# Reading a nanobody interface on a DUF7662 domain

The surface covered here spans helices, strands and loops of a bacterial DUF7662 domain-containing protein. The binder is a nanobody, with a framework supporting loops CDR1, CDR2 and CDR3. All structures and outcomes are computational predictions, untested by experiment.

Target sequence: MSKYDPLREWLANAPVHSGEETLSFSQIEILLGFSLPASATHHRAWWANPSSDGYHPYAQSWLVAGWQVDTVDQSQQWVRFRRRKKTQ

Starting nanobody: QVQLVESGGGLVQAGGSLRLSCAASGLSVSNSVLGWFRQAPGKEREFVAAIFTDGSTGYADSVKGRFTISRDNSKNTQYLQMNSLKPEDTAVYYCAAIALLLRSRGPPNEYWGQGTQVTVSS

Predicted complex (target, then binder):
């Protein structure tokens, strides 16, 4: 269980016809109930879609839900997620 | 058409209390995830508190035990009760909402109030 589980659940519950979900960093913080780390604002790698093992619980929130980061804009503080593959 | 209006800010001595209100129109607070943020001069805006549709809450570590977020569905209003105030709590406080029934494509569908100043003197 991860403190990032509310983001995973929000993405998992996205409408099935939605292929993209854009969230501001503030929306994510409201959903999580805590502040994002400074790395989310200052280090693009924080938003990476890791292909290796799972000691990145923040990335597991979107990857396990079947989503990946498509675009991040750290200056305007938003991130766009896109589904990784078509709904079966 | 969504509007959030904060009130209740002001000047208070350290150790004192304030209650902020955020009245909503154009959305239902019962179907929204609600929150408060604050921004002190020269600092980045920071998360303070959130209340979810099921009534569960989350708080920044710096305010836990001192601040309480709540809502009154009959008045379509959320509140932030701030106790044991410290000078470091001085900031403009903003209420925010994610309106779950108004989800749409495009820019994030979050809504913000105009902000209310809280000043805590030593």
């Amino acid at each position: 269980m991860s403190k990032y589980d509310p983001l995973r659940e929000w993405l998992a519950n996205a409408p099935v016809h939605s292929g993209e979900e854009t969230l501001s960093f503030s929306q994510i913080e409201i959903l999580l109930g805590f502040s994002l780390p400074a790395s989310a604002t200052h280090h693009r790698a924080w938003w990476a879609n890791p292909s290796s093992d799972g000691y990145h619980p923040y990335a597991q929130s979107w990857l396990v839900a079947g989503w990946q980061v498509d675009t991040v804009d750290q200056s305007q503080q938003w991130v766009r997620f896109r589904r990784r593959k078509k709904t079966q | 058409q969504v509007q959030l209006v904060e009130s209740g800010g002001g000047l208070v001595q350290a150790g004192g209390s304030l209650r902020l209100s955020c009245a909503a129109s154009g959305l239902s607070v019962s179907n929204s995830v609600l929150g408060w943020f604050r921004q002190a001069p020269g600092k980045e805006r920071e998360f303070v508190a959130a209340i979810f549709t099921d009534g569960s809450t989350g708080y920044a570590d710096s305010v836990k035990g001192r601040f309480t977020i709540s809502r009154d569905n009959s008045k379509n209003t959320q509140y932030l009760q701030m106790n044991s105030l410290k000078p470091e709590d001085t900031a403009v406080y903003y209420c925010a909402a994610i309106a779950l029934l108004l989800r749409s494509r495009g820019p994030p569908n979050e809504y913000w109030g105009q902000g209310t100043q809280v000043t805590v003197s030593s």

Numbering runs sequentially along each chain, without an antibody scheme. Target residues are labelled as such; all others are the binder's. Each candidate is built from and compared with the baseline, the best design so far.

## Candidate 1

Is isoleucine in place of Ala50 predicted to make a stronger binder or a weaker one?

Result: Much weaker. Ala50 in CDR2 rests against target Ile30, whereas the variant cannot be placed reliably. The larger, branched side chain probably lacks room.

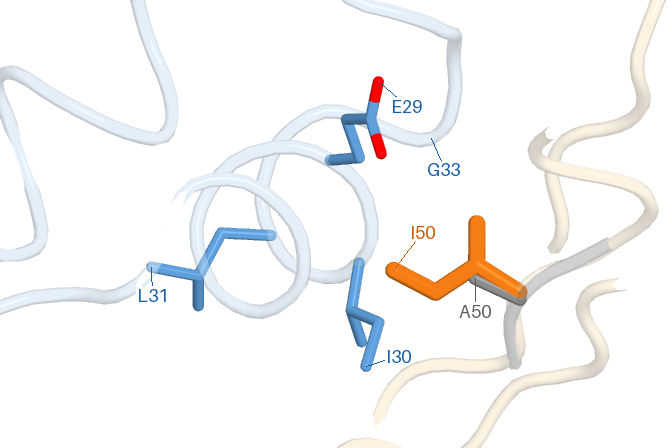
Isoleucine in place of Ala50, overlaid on the baseline pose near target Ile30, with the old side chain gray, the new orange and target residues blue. These views use one predicted model apiece and draw its polar contacts as dashes; the text follows the consensus of the predictions, so the two can differ.

## Candidate 2

Is isoleucine in place of both Val33 and Leu34 tolerated without loss of affinity?

Result: Yes, predicted affinity is about unchanged. In CDR1, Ile33 keeps valine's contact with target Ile30 and adds target Leu31, while position 34 loses its faint touch on target Ile30. The extra hydrophobic contact brings no net gain.

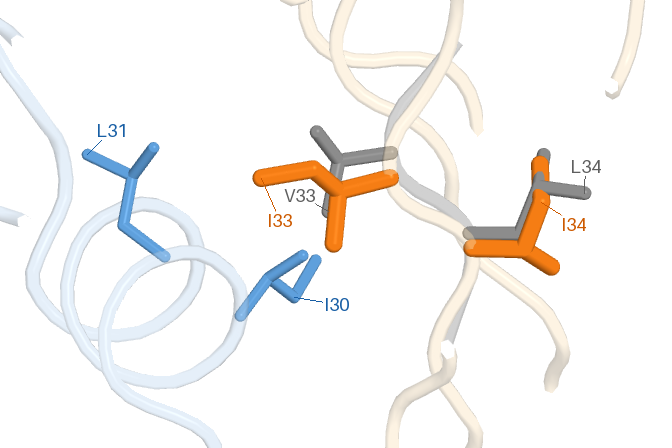
Isoleucines in place of Val33 and Leu34, with target Ile30 and Leu31.

## Candidate 3

Do serine in place of Pro108 and threonine in place of Glu110 help, hurt or prove neutral?

Result: They help predicted binding greatly, and both enter the baseline. In CDR3, Pro108 lies against target Thr22, Leu23, Ser24 and Gln27, whereas serine only grazes the last. Threonine trades glutamate's hydrogen bond to target Ser24 for one to target Gln27. The loop may settle more comfortably, but neither replacement can be credited alone.

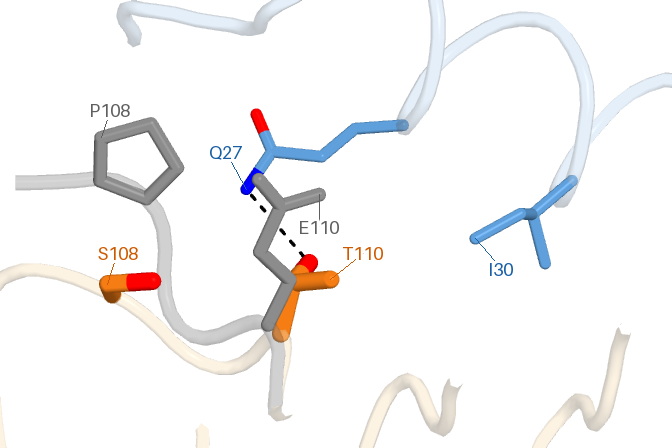
Serine in place of Pro108 and threonine in place of Glu110, with the old binder overlaid on the new pose near target Gln27 and Ile30.

## Candidate 4

Does leucine in place of both Gly58 and Ala96 give stronger or weaker binding?

Result: Far weaker, by prediction. Gly58 in CDR2 brushes target Gly33, and Ala96 in CDR3 brushes target Ile30. With the leucines, no convincing complex emerges, suggesting crowding at either site or both.

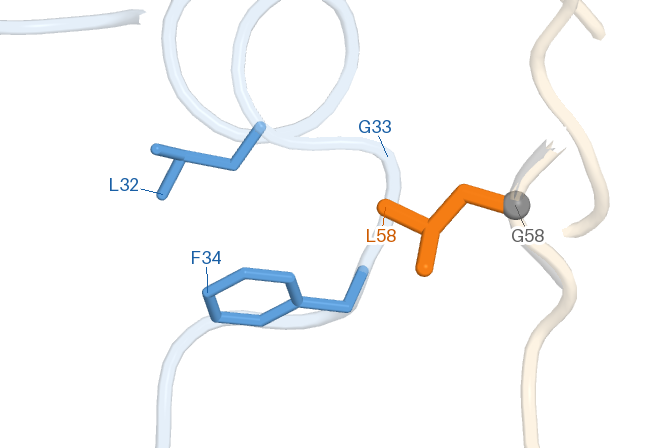
Leucine in place of Gly58, overlaid on the baseline pose near target Leu32, Gly33 and Phe34.

## Candidate 5

Can the binder take leucine in place of Asn109 without losing affinity?

Result: Yes, computed affinity holds. This CDR3 asparagine only skims target Trp10 and leucine makes no lasting contact, so little seems at stake.

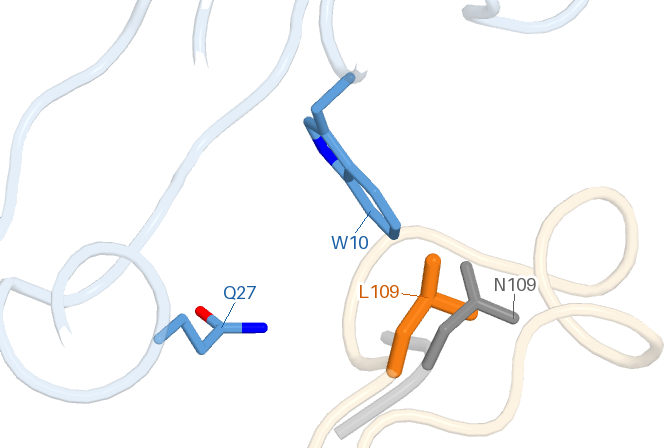
Leucine in place of Asn109, with target Trp10 and Gln27.

## Candidate 6

How would you rate tyrosine in place of Phe52 with leucine in place of Thr110: helpful, harmful or neutral?

Result: Neutral for predicted binding. Phe52 in CDR2 touches target Leu31 and Gly33; tyrosine keeps the former contact and hydrogen-bonds to the target backbone from Ile30 to Gly33. Leu110 gives up threonine's hydrogen bond but lies against target Ser26, Gln27 and Ile30. Phe47 gains target Ile30 and Leu100 loses target Trp10, so gains and losses may cancel.

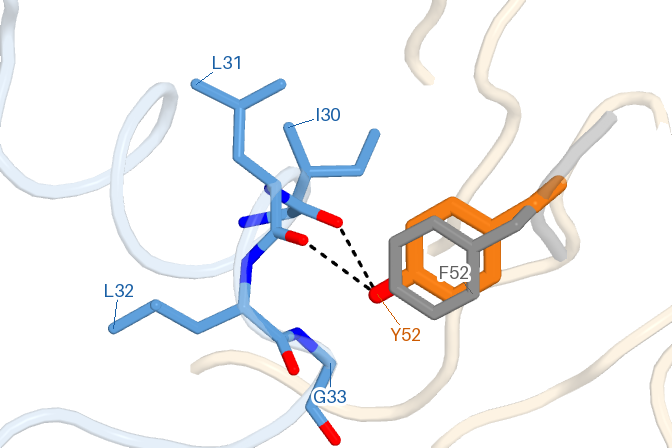
Tyrosine in place of Phe52, with target Ile30, Leu31, Leu32 and Gly33.

## Candidate 7

Which describes phenylalanine in place of Leu100 with glutamine in place of Thr110: a stronger binder or a weaker one?

Result: A much weaker one, as modelled. Phe100 in CDR3 keeps leucine's contact with target Trp10 and adds target Leu31. Gln110 hydrogen-bonds to target Ser24 and the backbone of target Gln27. However, Ile98 loses target Trp10 and Leu31. The new ring may displace it, though either replacement could be responsible.

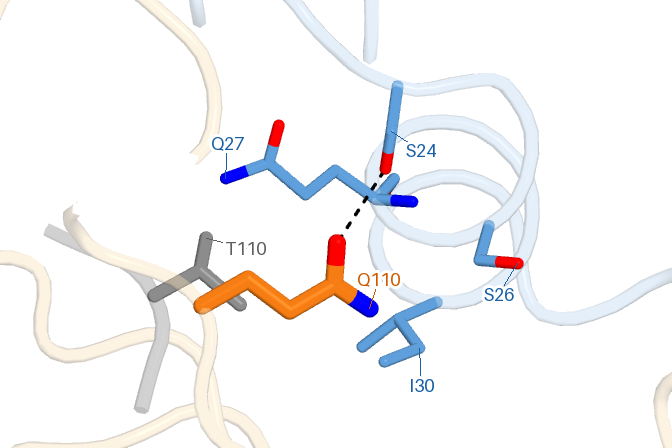
Glutamine in place of Thr110, with target Ser24, Ser26, Gln27 and Ile30.

## Candidate 8

Are threonine in place of Ile98 and glutamate in place of Arg103 tolerated?

Result: No, predicted affinity falls sharply. In the baseline's CDR3, Ile98 meets target Trp10, Ile30 and Leu31, while Arg103 lies along target Trp10, Ala14 and Pro15 and forms a salt bridge with target Glu21. The variant has no dependable pose. Repulsion between glutamates is plausible, but the smaller, polar threonine may contribute.

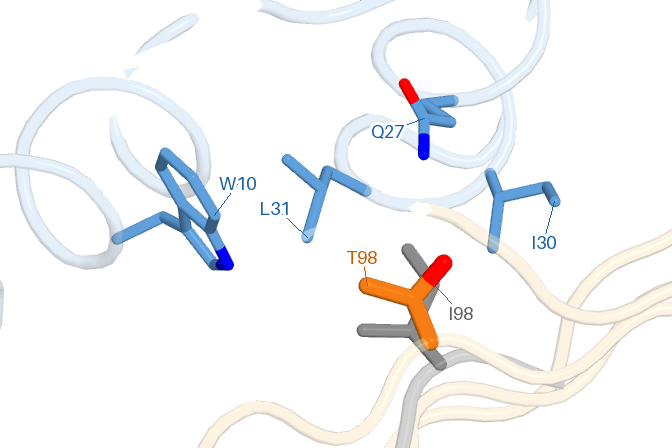
Threonine in place of Ile98, with target Trp10, Gln27, Ile30 and Leu31.

## Candidate 9

Does glutamine in place of Phe52 help, hurt or make no difference?

Result: It helps predicted binding and joins the baseline. Ring contacts with target Leu31 and Gly33 give way to hydrogen bonds with the backbone of target Ile30 and Leu31, while Phe37 loses target Glu29. A slimmer side chain may suit this spot better than a ring.

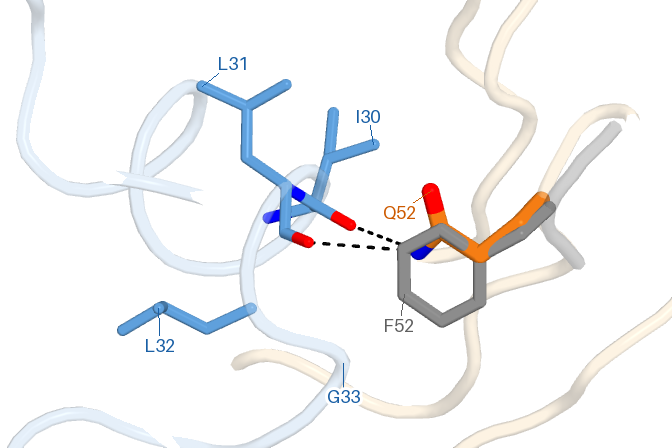
Glutamine in place of Phe52, with target Ile30, Leu31, Leu32 and Gly33.

## Candidate 10

Is the binder stronger or weaker with alanine in place of Arg105?

Result: Neither; it is expected to bind equivalently. Neither side chain at this CDR3 position holds a contact in these models, although Phe37 regains target Glu29.

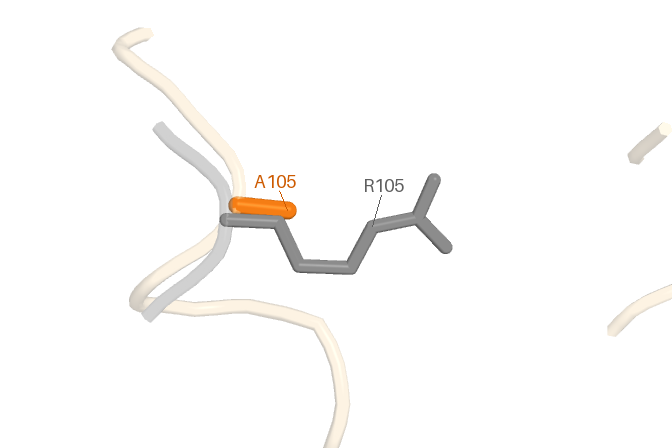
Alanine in place of Arg105, with no target residue near enough to draw.

## Candidate 11

Are proline in place of Val33 and leucine in place of Thr110 tolerated?

Result: Yes, predicted affinity even improves, and both are carried forward. Position 33 shifts from target Ile30 to Leu31. Leu110 exchanges the hydrogen bond to target Gln27 for packing against it and target Ser26. Phe37 regains target Glu29, Asn109 loses target Trp10, and Gln52 loses its bond to target Leu31. Proline may stiffen CDR1, but the gain belongs to the pair.

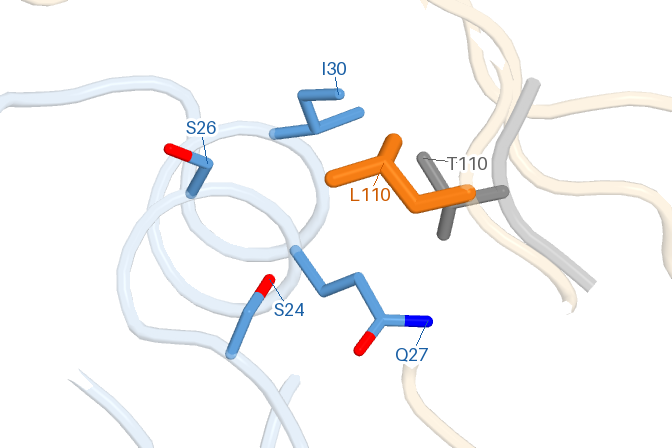
Leucine in place of Thr110, with target Ser24, Ser26, Gln27 and Ile30.

## Candidate 12

Is proline in place of Arg105 helpful, harmful or neutral?

Result: Neutral, by prediction. In the current baseline, Arg105 forms a salt bridge with target Glu21, hydrogen-bonds to the backbone of target Trp10, and lies along target Ala14 and Pro15. Proline loses all this, so the contacts do not explain the outcome.

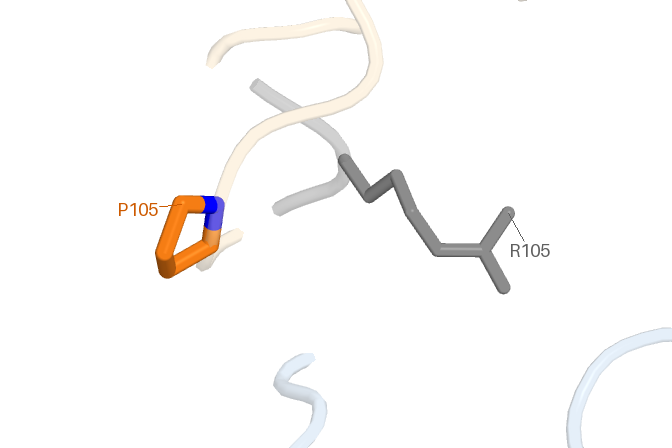
Proline in place of Arg105, with the old binder overlaid on the new pose and no target residue near enough to draw.

## Candidate 13

Do alanine in place of Arg105 and proline in place of Asn109 strengthen or weaken binding?

Result: Neither; modelled binding is equivalent. The arginine's contacts vanish, while proline, like asparagine, just grazes target Gln27. Phe37 loses target Glu29, but Ser108 reaches target Trp10 and makes a backbone hydrogen bond to target Gln27, perhaps compensating.

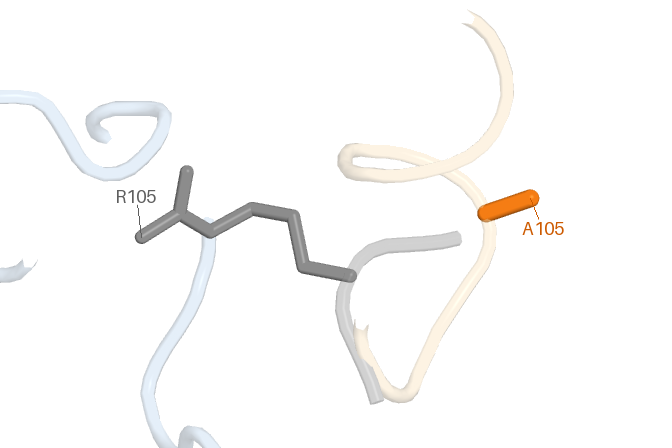
Alanine in place of Arg105, with the old binder overlaid on the new pose and no target residue in range.

## Candidate 14

Does this baseline tolerate alanine in place of Arg105 on its own?

Result: Yes, with predicted affinity about unchanged. The salt bridge to target Glu21 disappears again, and Arg103 picks up target Ala14. Despite its extensive contacts, Arg105 appears dispensable.

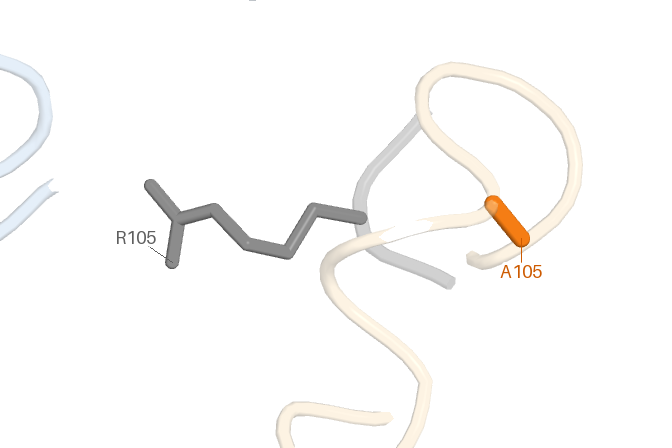
Alanine in place of Arg105, with the old binder overlaid on the new pose and no target residue close by.

## Candidate 15

Does leucine in place of Gly35 help, hurt or leave binding alone?

Result: It hurts predicted binding severely. Gly35 in CDR1 lightly touches target Ile30, and the variant finds no reliable placement. Having no side chain, glycine probably leaves space that the target needs.

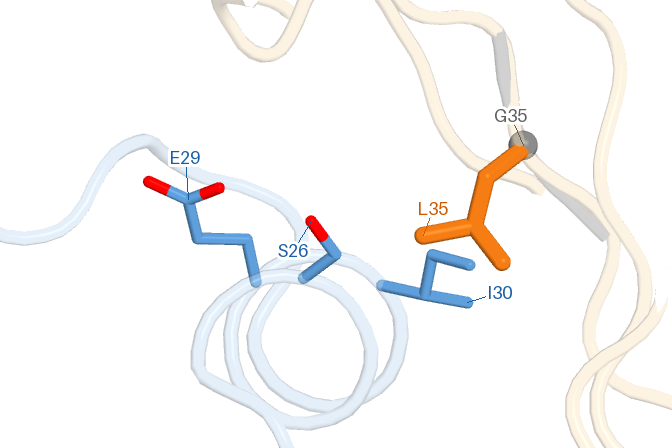
Leucine in place of Gly35, overlaid on the baseline pose near target Ser26, Glu29 and Ile30.

## Candidate 16

Do tyrosine in place of Ala50 and histidine in place of Pro107 make a stronger binder or a weaker one?

Result: A far weaker one, as computed. Position 50 moves from target Ile30 to Gly33, and position 107 in CDR3 loses target Thr22. Arg103 gains target Ala14, but Tyr59 loses its backbone hydrogen bond with target Gly33. Crowding at position 50 would fit candidate 1, though histidine may share the blame.

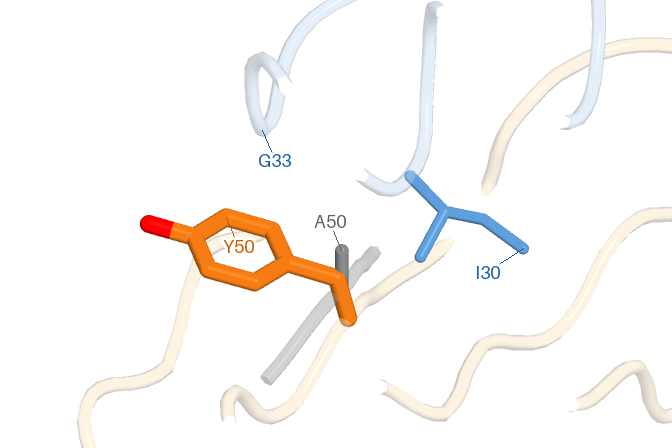
Tyrosine in place of Ala50, with target Ile30 and Gly33.

## Candidate 17

Is isoleucine in place of Gln52 tolerated?

Result: Yes, predicted affinity is maintained. Glutamine's hydrogen bond to the backbone of target Ile30 becomes faint contact with target Ile30 and Leu31. Its earlier advantage may therefore owe more to removing the ring than to hydrogen bonding.

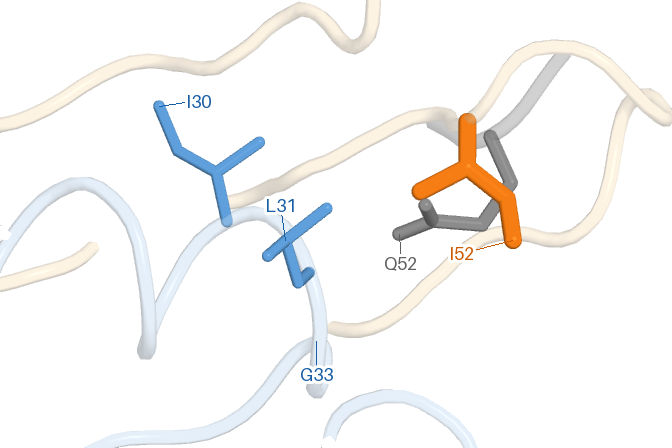
Isoleucine in place of Gln52, with target Ile30, Leu31 and Gly33.

## Candidate 18

Would you rate glutamine in place of Ile98 as helpful, harmful or neutral?

Result: Neutral for predicted binding. Packing against target Gln27, Ile30 and Leu31 gives way to a hydrogen bond with target Gln27. Phe37 loses target Glu29, but Leu110 reaches target Ile30, Pro107 reaches target Leu23, and Arg105 makes a backbone hydrogen bond to target Gln27. These neighbours may offset the loss.

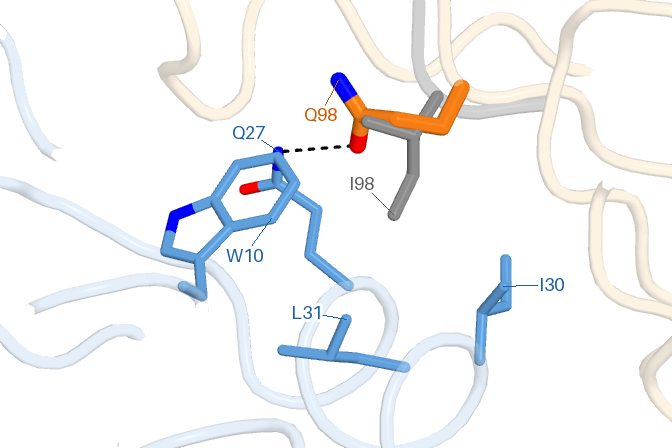
Glutamine in place of Ile98, with target Trp10, Gln27, Ile30 and Leu31.

## The best design

Candidate 11 is the best overall, predicted to bind far better than the start. It carries proline in place of Val33, glutamine in place of Phe52, serine in place of Pro108 and leucine in place of Glu110.

Final sequence: QVQLVESGGGLVQAGGSLRLSCAASGLSVSNSPLGWFRQAPGKEREFVAAIQTDGSTGYADSVKGRFTISRDNSKNTQYLQMNSLKPEDTAVYYCAAIALLLRSRGPSNLYWGQGTQVTVSS

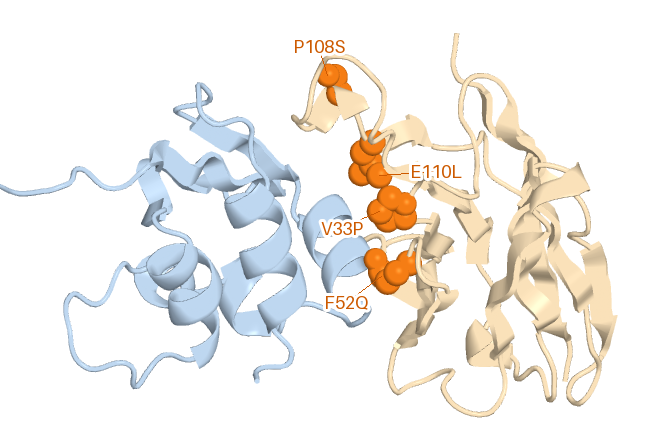
The final complex, with the target pale blue, the binder pale orange and side chains that differ from the start as orange spheres.

## What this target wants

The predictions favor a close fit around target Ser26 to Gly33, centred on Ile30. Framework aromatics Phe37, Phe47 and Trp112 cover this stretch, although none is varied here. Pro33 meets target Leu31, Tyr59 pairs with the backbone of target Gly33, and Leu100 contacts target Trp10.

Keep Gly35 and Ala50 small. Position 52 does well with glutamine or isoleucine, and position 98 accepts isoleucine or glutamine. Near target Gln27, the favored design combines Ser108 with Leu110. Positions 105 and 109 are permissive, and the Arg105 salt bridge appears optional.

Above all, the predictions argue against bulk beside target Ile30. They also disfavor the pairs Leu58 with Leu96, Phe100 with Gln110, and Thr98 with Glu103, without showing which member is responsible.